# Reshaping a minibinder for a CHAD domain-containing protein

How can a small protein grip a surface that mixes oily side chains with charged ones? Hydrophobic groups need close-fitting cover, while any polar group that loses its water needs a new partner. The CHAD domain-containing protein from Candidatus Glassbacteria poses this problem at a mostly helical site, where leucines and phenylalanines lie alongside arginines and lysines.

Target sequence: MEKSLTGKNVIQRWQARVERGLAGLVEKAAGTTELERYSEALKQSRSLKSLNAPLSRLLNTLGEIGLRLGFSLLSLILLKKGETLDPQDPLLKINLSRARLGLANRFLLRAPESGAAAYNLTDGKKRLEALLGKNILPDSRSVEAGLLLRRIEDRLEMWGDFKRGELESEAIREFLSQENKKYQRIRSAKIATEMELEKFSGGKTGFYYREYRQEQEKKREKRRRHGG

Starting binder, 79 residues: MTKKEKNKKRIKKLKELLKEFEDNFEPPSEKQLKEAVDLAQKIYKVYKENSDDDDDEEEKKIIKQLFFMVKSLLVLYKI

The two are predicted to dock like this:
Amino acid sequence: MEKSLTGKNVIQRWQARVERGLAGLVEKAAGTTELERYSEALKQSRSLKSLNAPLSRLLNTLGEIGLRLGFSLLSLILLKKGETLDPQDPLLKINLSRARLGLANRFLLRAPESGAAAYNLTDGKKRLEALLGKNILPDSRSVEAGLLLRRIEDRLEMWGDFKRGELESEAIREFLSQENKKYQRIRSAKIATEMELEKFSGGKTGFYYREYRQEQEKKREKRRRHGG
Amino acid sequence: MTKKEKNKKRIKKLKELLKEFEDNFEPPSEKQLKEAVDLAQKIYKVYKENSDDDDDEEEKKIIKQLFFMVKSLLVLYKI
Repeated sequence: MEKSLTGKNVIQRWQARVERGLAGLVEKAAGTTELERYSEALKQSRSLKSLNAPLSRLLNTLGEIGLRLGFSLLSLILLKKGETLDPQDPLLKINLSRARLGLANRFLLRAPESGAAAYNLTDGKKRLEALLGKNILPDSRSVEAGLLLRRIEDRLEMWGDFKRGELESEAIREFLSQENKKYQRIRSAKIATEMELEKFSGGKTGFYYREYRQEQEKKREKRRRHGG
Repeated sequence: MTKKEKNKKRIKKLKELLKEFEDNFEPPSEKQLKEAVDLAQKIYKVYKENSDDDDDEEEKKIIKQLFFMVKSLLVLYKI
């Protein structure tokens, strides 16, 4: 009987308590006691590595909730803690990259000259490249990660054009405004993932800067032909 | 002021607080998180008391999600 209270048995009991407490948060909007249980489980996870993966998965779910609600910074805080607990979680890397893209979009909109957008995009790109290079994802997740990477690389191209003076900040705002309007229509139709967005759009959507740029080049060529 | 009018004001204040964190690129302080949790608890309590109002089910879901997110952020801050 006493031998069942080894270090591993203690960890397993705390892990179960954390999981039950977090389920209670979802169902009961739990009080201070459940906050204390969660905090204690996270403290224990630093010394008891078997708790890291379950807690990381939960933080990933919380980050997804924040991303769905439009809170990229707050979600990144949750997701980064999950990364600290389980650095190799492939689903975390996808959501971290989503949060990085969301932050980059805000920096592009409000402070495109700061370079913070490029930092966030590069971080997301590196995470997705490393993940896809391991070839460990189920097929649907690999498609999702690949589409997200494609969007991030497209956004880095927009940043590059801006940095070289080939794109004005007003054009950045126009593109991001168009993208947000399309996102709102799609979200109203309950289309939520990058894969679903790609299916809905057929891959040529105005969610990509390259398409926007091509349309602007066509407009300039048309004006030159007609004299203006 | 009615309970529903106070709750609408709380919802507006909570949304403004969370938007401020996002707009200023600034992580919340513990004090700000405690304020957000207190607002969310009061909002949710009113919705629980009016649980027979079927017209608010989507809003109740959104409020519950916001409450869960801000409590989770406060828990993370305390560690």

All structures and outcomes here are model predictions, plausible but untested by experiment. Mutations always refer to the binder, and the target's residues are marked as such.

## Variant 1

Problem: In helix 1, Lys19 grazes target Phe71, while Glu22 packs against target Phe71, Ser72 and Leu73 and hydrogen-bonds to the target backbone at Ser72, Leu73 and Leu74. What do K19Q and E22D do?

Solution: Computed binding goes down. The binder sits differently, with Gln19 brushing target Trp14 and Asp22 resting on target Gly70. Aspartate keeps the charge but is one carbon shorter, probably too short to maintain those hydrogen bonds.

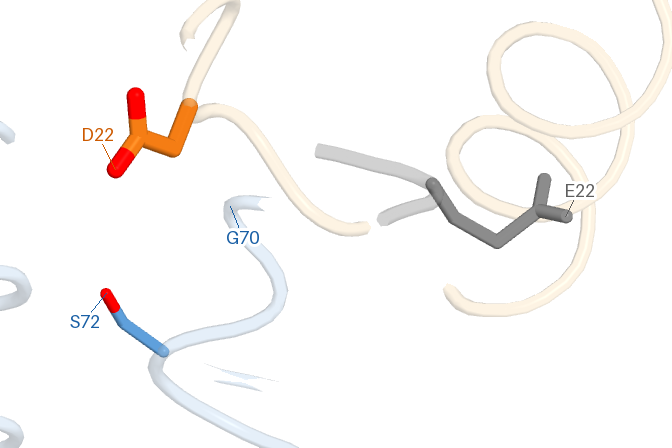
E22D near target Gly70 and Ser72, with the old binder laid onto the new pose (old side chain gray, new orange, target blue). Here and below, any dashes link polar atoms that lie close in one sampled model; the text follows the consensus of the predictions, so the two can differ.

## Variant 2

Problem: Phe25, in the loop after helix 1, lies against target Arg106 and Phe107. What happens when F25Q joins E22M, at the glutamate that bonds to the target backbone?

Solution: The pair is predicted to destabilize the complex severely, and no reliable pose emerges. Methionine cannot replace a carboxylate's hydrogen bonds, and glutamine lacks an aromatic face, so either could be responsible.

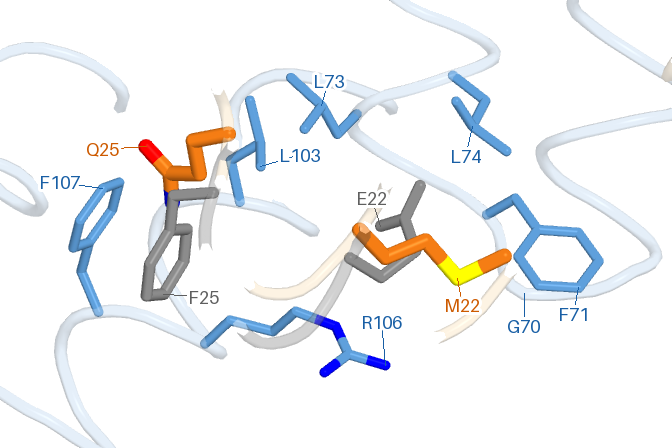
E22M and F25Q on the earlier pose, near target Phe71, Leu73, Arg106 and Phe107.

## Variant 3

Problem: In helix 3, Gln65 contacts target Ile65 and Phe68 contacts target Leu25. How does a variant with Q65S and F68Q rank?

Solution: It ranks far lower and cannot be placed with confidence. Trading a ring for an amide beside a leucine plausibly costs hydrophobic packing, though the mutations are not separated here.

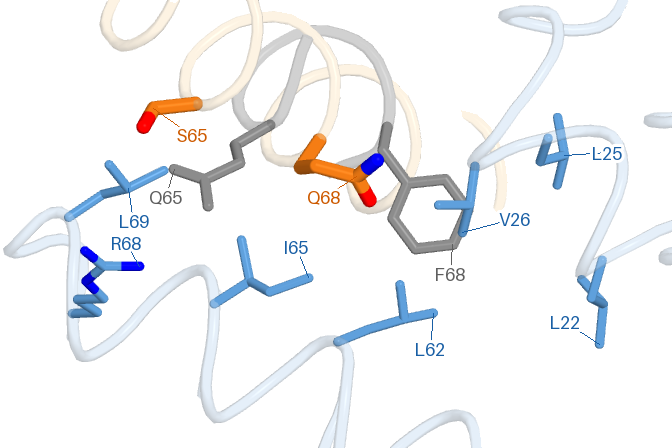
F68Q and Q65S on the earlier pose, near target Leu25 and Ile65.

## Variant 4

Problem: Phe25 meets target Arg106 and Phe107, and Phe68 meets target Leu25. What follows from F25G with F68Q?

Solution: Computed binding falls sharply, leaving the docking uncertain. Aromatic cover is removed from separate patches, and glycine may also loosen the loop.

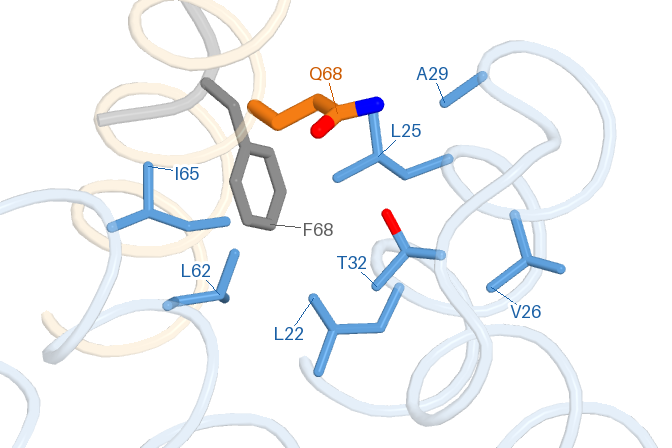
F68Q near target Leu22, Leu25, Val26 and Ala29.

## Variant 5

Problem: Pro28, in the loop, rests on target Leu74, while Phe67 in helix 3 has no lasting target contact. What is the effect of P28F and F67M?

Solution: They are predicted to weaken binding greatly, and the model finds no convincing arrangement. Proline's rigid ring may shape the loop, or a phenylalanine may be too bulky there.

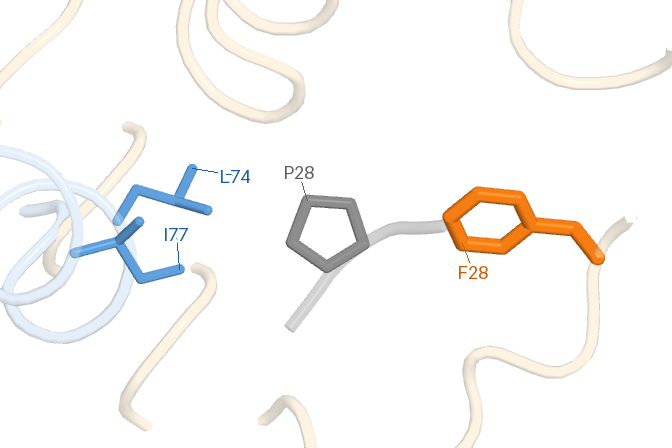
P28F on the earlier pose, beside target Leu74 and Ile77.

## Variant 6

Problem: In helix 3, Leu73 nestles against target Leu74, Ile77 and Leu78, whereas Lys64 makes no consistent contact. How do K64I and L73K fare?

Solution: The variant ranks much lower, with no dependable pose. The likeliest cause is lysine's charge, which is costly to bury among hydrocarbon side chains.

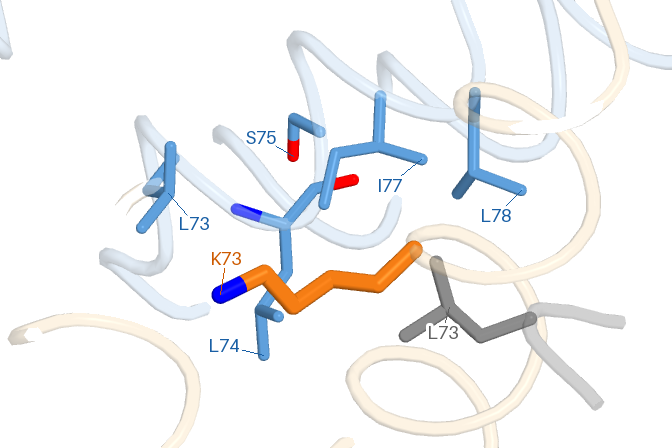
L73K on the earlier pose, near target Leu74, Ile77 and Leu78.

## Variant 7

Problem: Glu22 bonds to the target backbone, Phe68 covers target Leu25, and the terminal Ile79 skims target Lys81. What comes of E22D, F68Q and I79S?

Solution: A steep drop in computed binding results, and the binder's position is unresolved. Shortening the acid and removing the ring both recur from earlier losses, so this says little about Ser79.

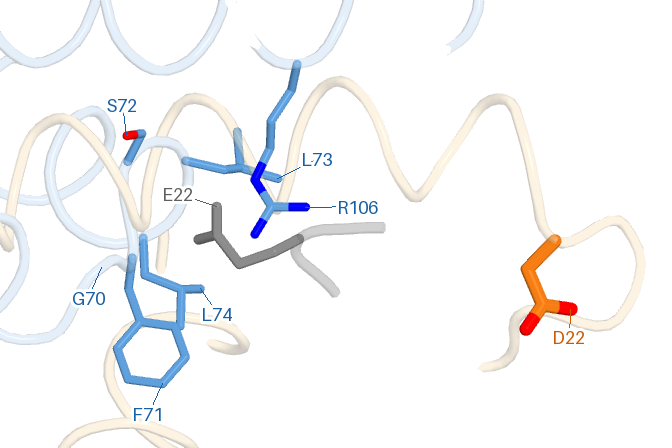
E22D on the earlier pose, near target Ser72, Leu73 and Leu74.

## Variant 8

Problem: In the loop, Phe25 leans on target Arg106 and Phe107, and Glu26 just reaches target Leu73. Binder Leu74, in helix 3, has no stable target contact. What do F25N, E26I and L74I change?

Solution: Together they are predicted to diminish binding drastically, and no trustworthy complex appears. Losing Phe25 is the leading suspect, since its ring suits both a flat arginine group and an aromatic neighbor.

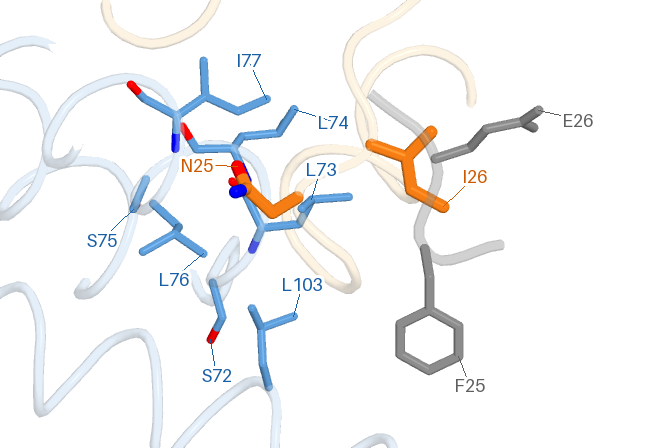
F25N and E26I on the earlier pose, near target Leu73 and Leu103.

## Variant 9

Problem: Met69 in helix 3 packs against target Phe71, which Lys19 touches lightly, and Phe67 has no regular target partner. Where do K19R, F67I and M69E leave the design?

Solution: It ranks far lower and has no well-defined pose. Glu69 would press a negative charge against a nonpolar ring, a likely though not isolated cause.

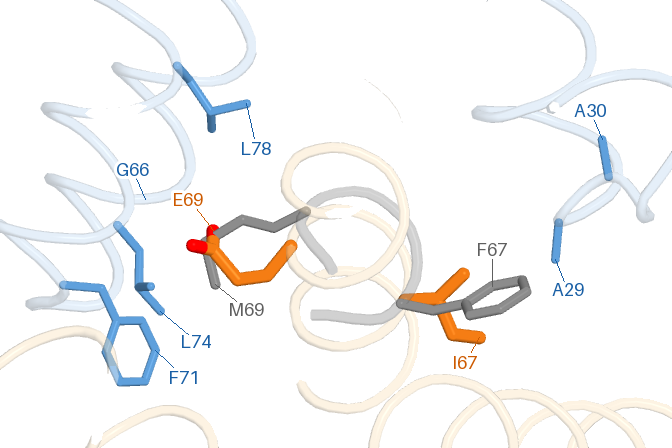
M69E and F67I on the earlier pose, near target Ala30, Phe71, Leu74 and Leu78.

## Variant 10

Problem: Phe25 contacts target Arg106 and Phe107, Glu26 grazes target Leu73, and Leu66 in helix 3 sits on target Leu69 and Phe71. What is expected of F25E, E26R and L66R?

Solution: Computed binding goes down a long way, without a credible placement. Glu25 could in principle pair with arginine, but that apparently does not offset replacing two hydrophobic residues with charges.

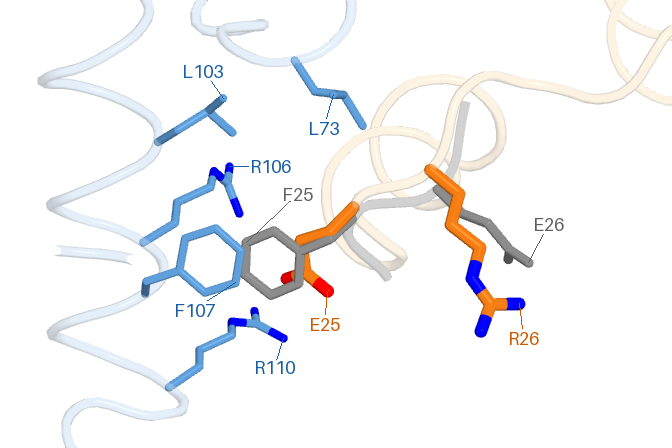
F25E and E26R on the earlier pose, near target Leu73, Arg106, Phe107 and Arg110.

## Variant 11

Problem: Lys19 and Glu26 lightly touch target Phe71 and Leu73 respectively, and Met69 packs against target Phe71. What do K19Q, E26I and M69F do?

Solution: They are predicted to strengthen binding, and all three carry forward in the best design so far. Phe69 contacts target Gly66, Phe71, Leu74, Ser75 and Leu78, while Gln19 only brushes target Phe71 and Arg106, and Ile26 target Leu73. The broad ring probably fills this largely hydrophobic patch better than methionine, although its share of the gain is not isolated.

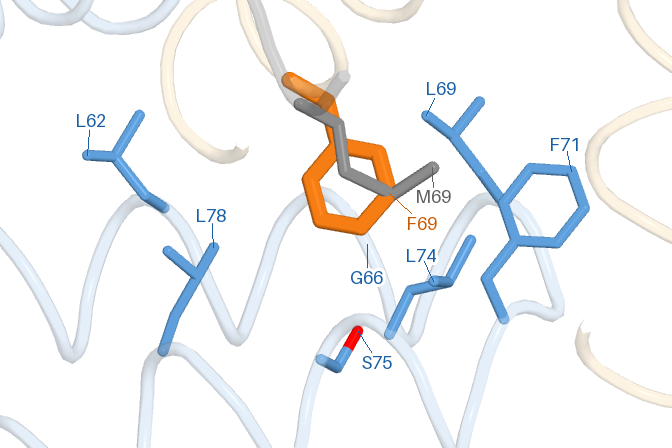
M69F among target Gly66, Phe71, Leu74, Ser75 and Leu78.

## Variant 12

Problem: Glu22 retains its hydrogen bonds, Phe68 now lies on target Leu25, Lys28 and Ala29, and binder Leu73 on target Leu74, Ile77 and Leu78. How do E22F, F68R and L73D affect the complex?

Solution: They are predicted to destabilize it profoundly, and no pose is convincing. Each reverses the local chemistry, putting a ring where hydrogen bonds were or a charge where hydrophobic packing was.

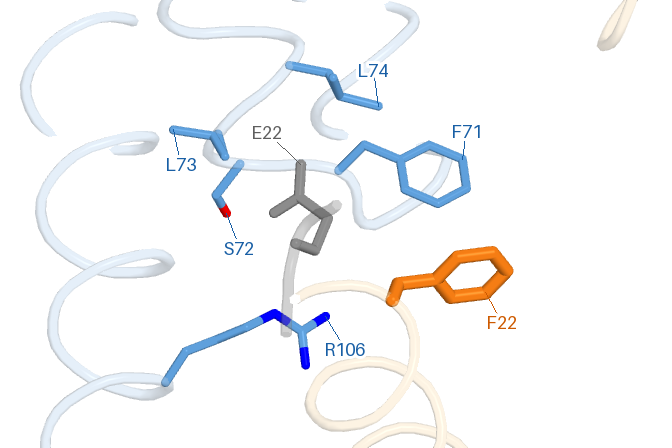
E22F on the earlier pose, near target Phe71, Ser72, Leu73 and Arg106.

## Variant 13

Problem: Glu22 bonds to the target backbone and also packs against target Arg106, while Gln65 touches target Ile65. How do E22D and Q65S compare with the best design so far?

Solution: The variant ranks much lower, its docking undetermined. Every Asp22 variant has lost ground, which suggests that reach matters here as well as charge.

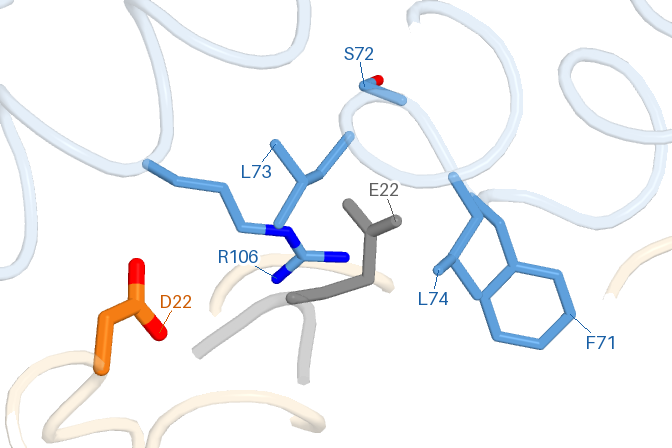
E22D on the earlier pose, beside target Ser72, Leu73, Leu74 and Arg106.

## Variant 14

Problem: In helix 3, Gln65 meets target Ile65 and Ser72 meets target Leu62. Ile79 now rests on target Trp14 and Val18. What results from Q65S, S72G and I79S?

Solution: Computed binding goes up, making this the best design so far. The binder shifts: Ser65 skims target Ile65 and Leu69, the Gly72 backbone hydrogen-bonds to target Tyr38, and Ser79 packs against target Leu42. Val75 gains contact with target Tyr38, while Lys71 leaves target Leu25 and Leu76 leaves target Leu59. Smaller side chains may let helix 3 settle into a better position. Q65S and I79S also appeared in losing variants, whose other mutations thus look more culpable.

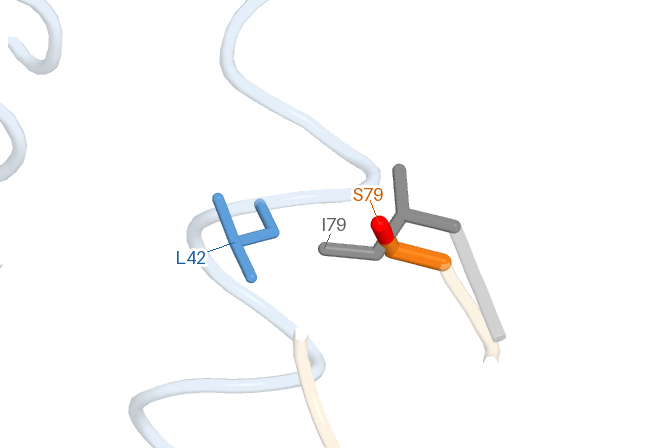
I79S beside target Leu42, with the old binder laid onto the new pose.

## Variant 15

Problem: Glu22 bonds to the backbone of target Ser72, Leu73 and Leu74. In helix 3, Leu66 contacts target Leu69, and Leu76 contacts target Ile77, Leu78 and Lys81. What do E22Q, L66I and L76V do?

Solution: They are predicted to diminish binding greatly. In a shifted pose, Gln22 keeps its bonds to target Leu73 and Leu74 but loses target Ser72. Ile66 only grazes target Leu69, and Val76 lets go of target Ile77. An amide probably accepts backbone hydrogen bonds less well than a carboxylate, and the beta-branched replacements seem to fit more loosely than leucine.

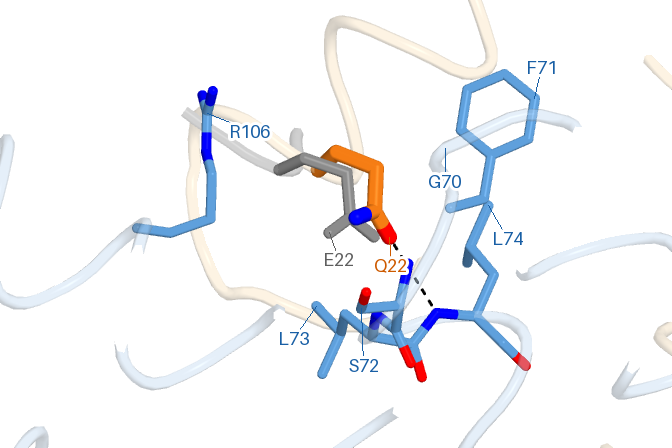
E22Q near target Phe71, Ser72, Leu73 and Leu74.

## Variant 16

Problem: In helix 1, Lys15 brushes target Phe71, and Phe21 brushes target Leu73 and Leu74. How do K15R and F21L rank?

Solution: The variant ranks lower. The pose moves, with Arg15 skimming target Leu69 and Phe71, Leu21 skimming only target Leu73, and Lys71 regaining target Leu25. These light contacts do not clearly explain the loss.

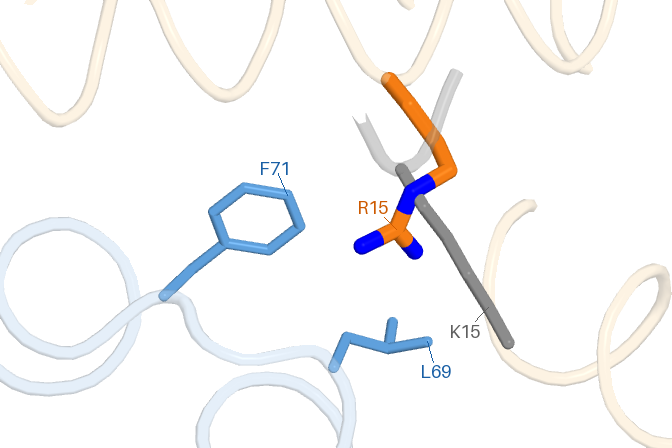
K15R near target Leu69 and Phe71.

## Variant 17

Problem: Lys31 in helix 2 has no persistent target contact, and Val75 in helix 3 packs against target Tyr38 and Ser39. What is the effect of K31E and V75G?

Solution: They are predicted to boost binding, and both are kept. Glu31 also stays clear of the target, but the Gly75 backbone hydrogen-bonds to target Ser39. Ser79 now packs against that serine and bonds to it through its own backbone, and Lys71 bonds to the backbone of target Ala30. Removing valine's branches plausibly lets the helix draw closer, though Glu31 could contribute indirectly.

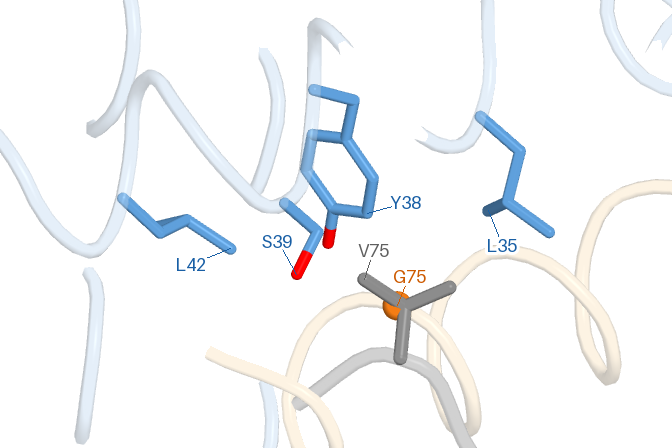
V75G near target Leu35, Tyr38, Ser39 and Leu42.

## The resulting design

Variant 17 is the best overall, ranking far higher than the start with a confidently predicted interface. It carries K19Q, E26I, K31E, Q65S, M69F, S72G, V75G and I79S.

Final sequence: MTKKEKNKKRIKKLKELLQEFEDNFIPPSEEQLKEAVDLAQKIYKVYKENSDDDDDEEEKKIIKSLFFFVKGLLGLYKS

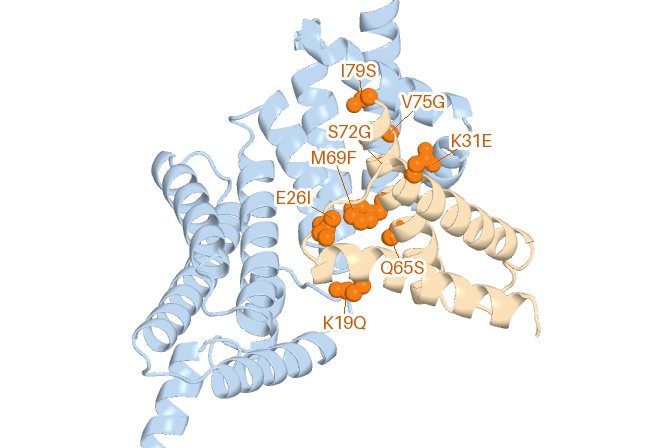
The final complex, with the target pale blue, the binder pale orange and the mutated side chains as orange spheres.

## What the predictions favor

The predictions favor glutamate at binder position 22, long enough to reach the backbone of target Ser72, Leu73 and Leu74. Nearby, Phe25 covers target Arg106, Phe107 and Arg110, Asp23 forms a salt bridge with target Arg106, and Pro28 rests on target Leu74.

Helix 3 is favored with large hydrophobic residues: Phe68 against target Trp14, Val18 and Leu25, Phe69 against target Phe71, Leu74 and Leu78, and leucines at 66, 73 and 76. Toward its end, small residues do well, with Gly72, Gly75 and Ser79 offering their backbones to target Tyr38, Ser39 and Arg46.

Because mutations always came in groups, these preferences are inferences. The predictions argue against shortening or neutralizing Glu22, removing the rings at 25 and 68, and placing charges at 66, 68, 69 or 73.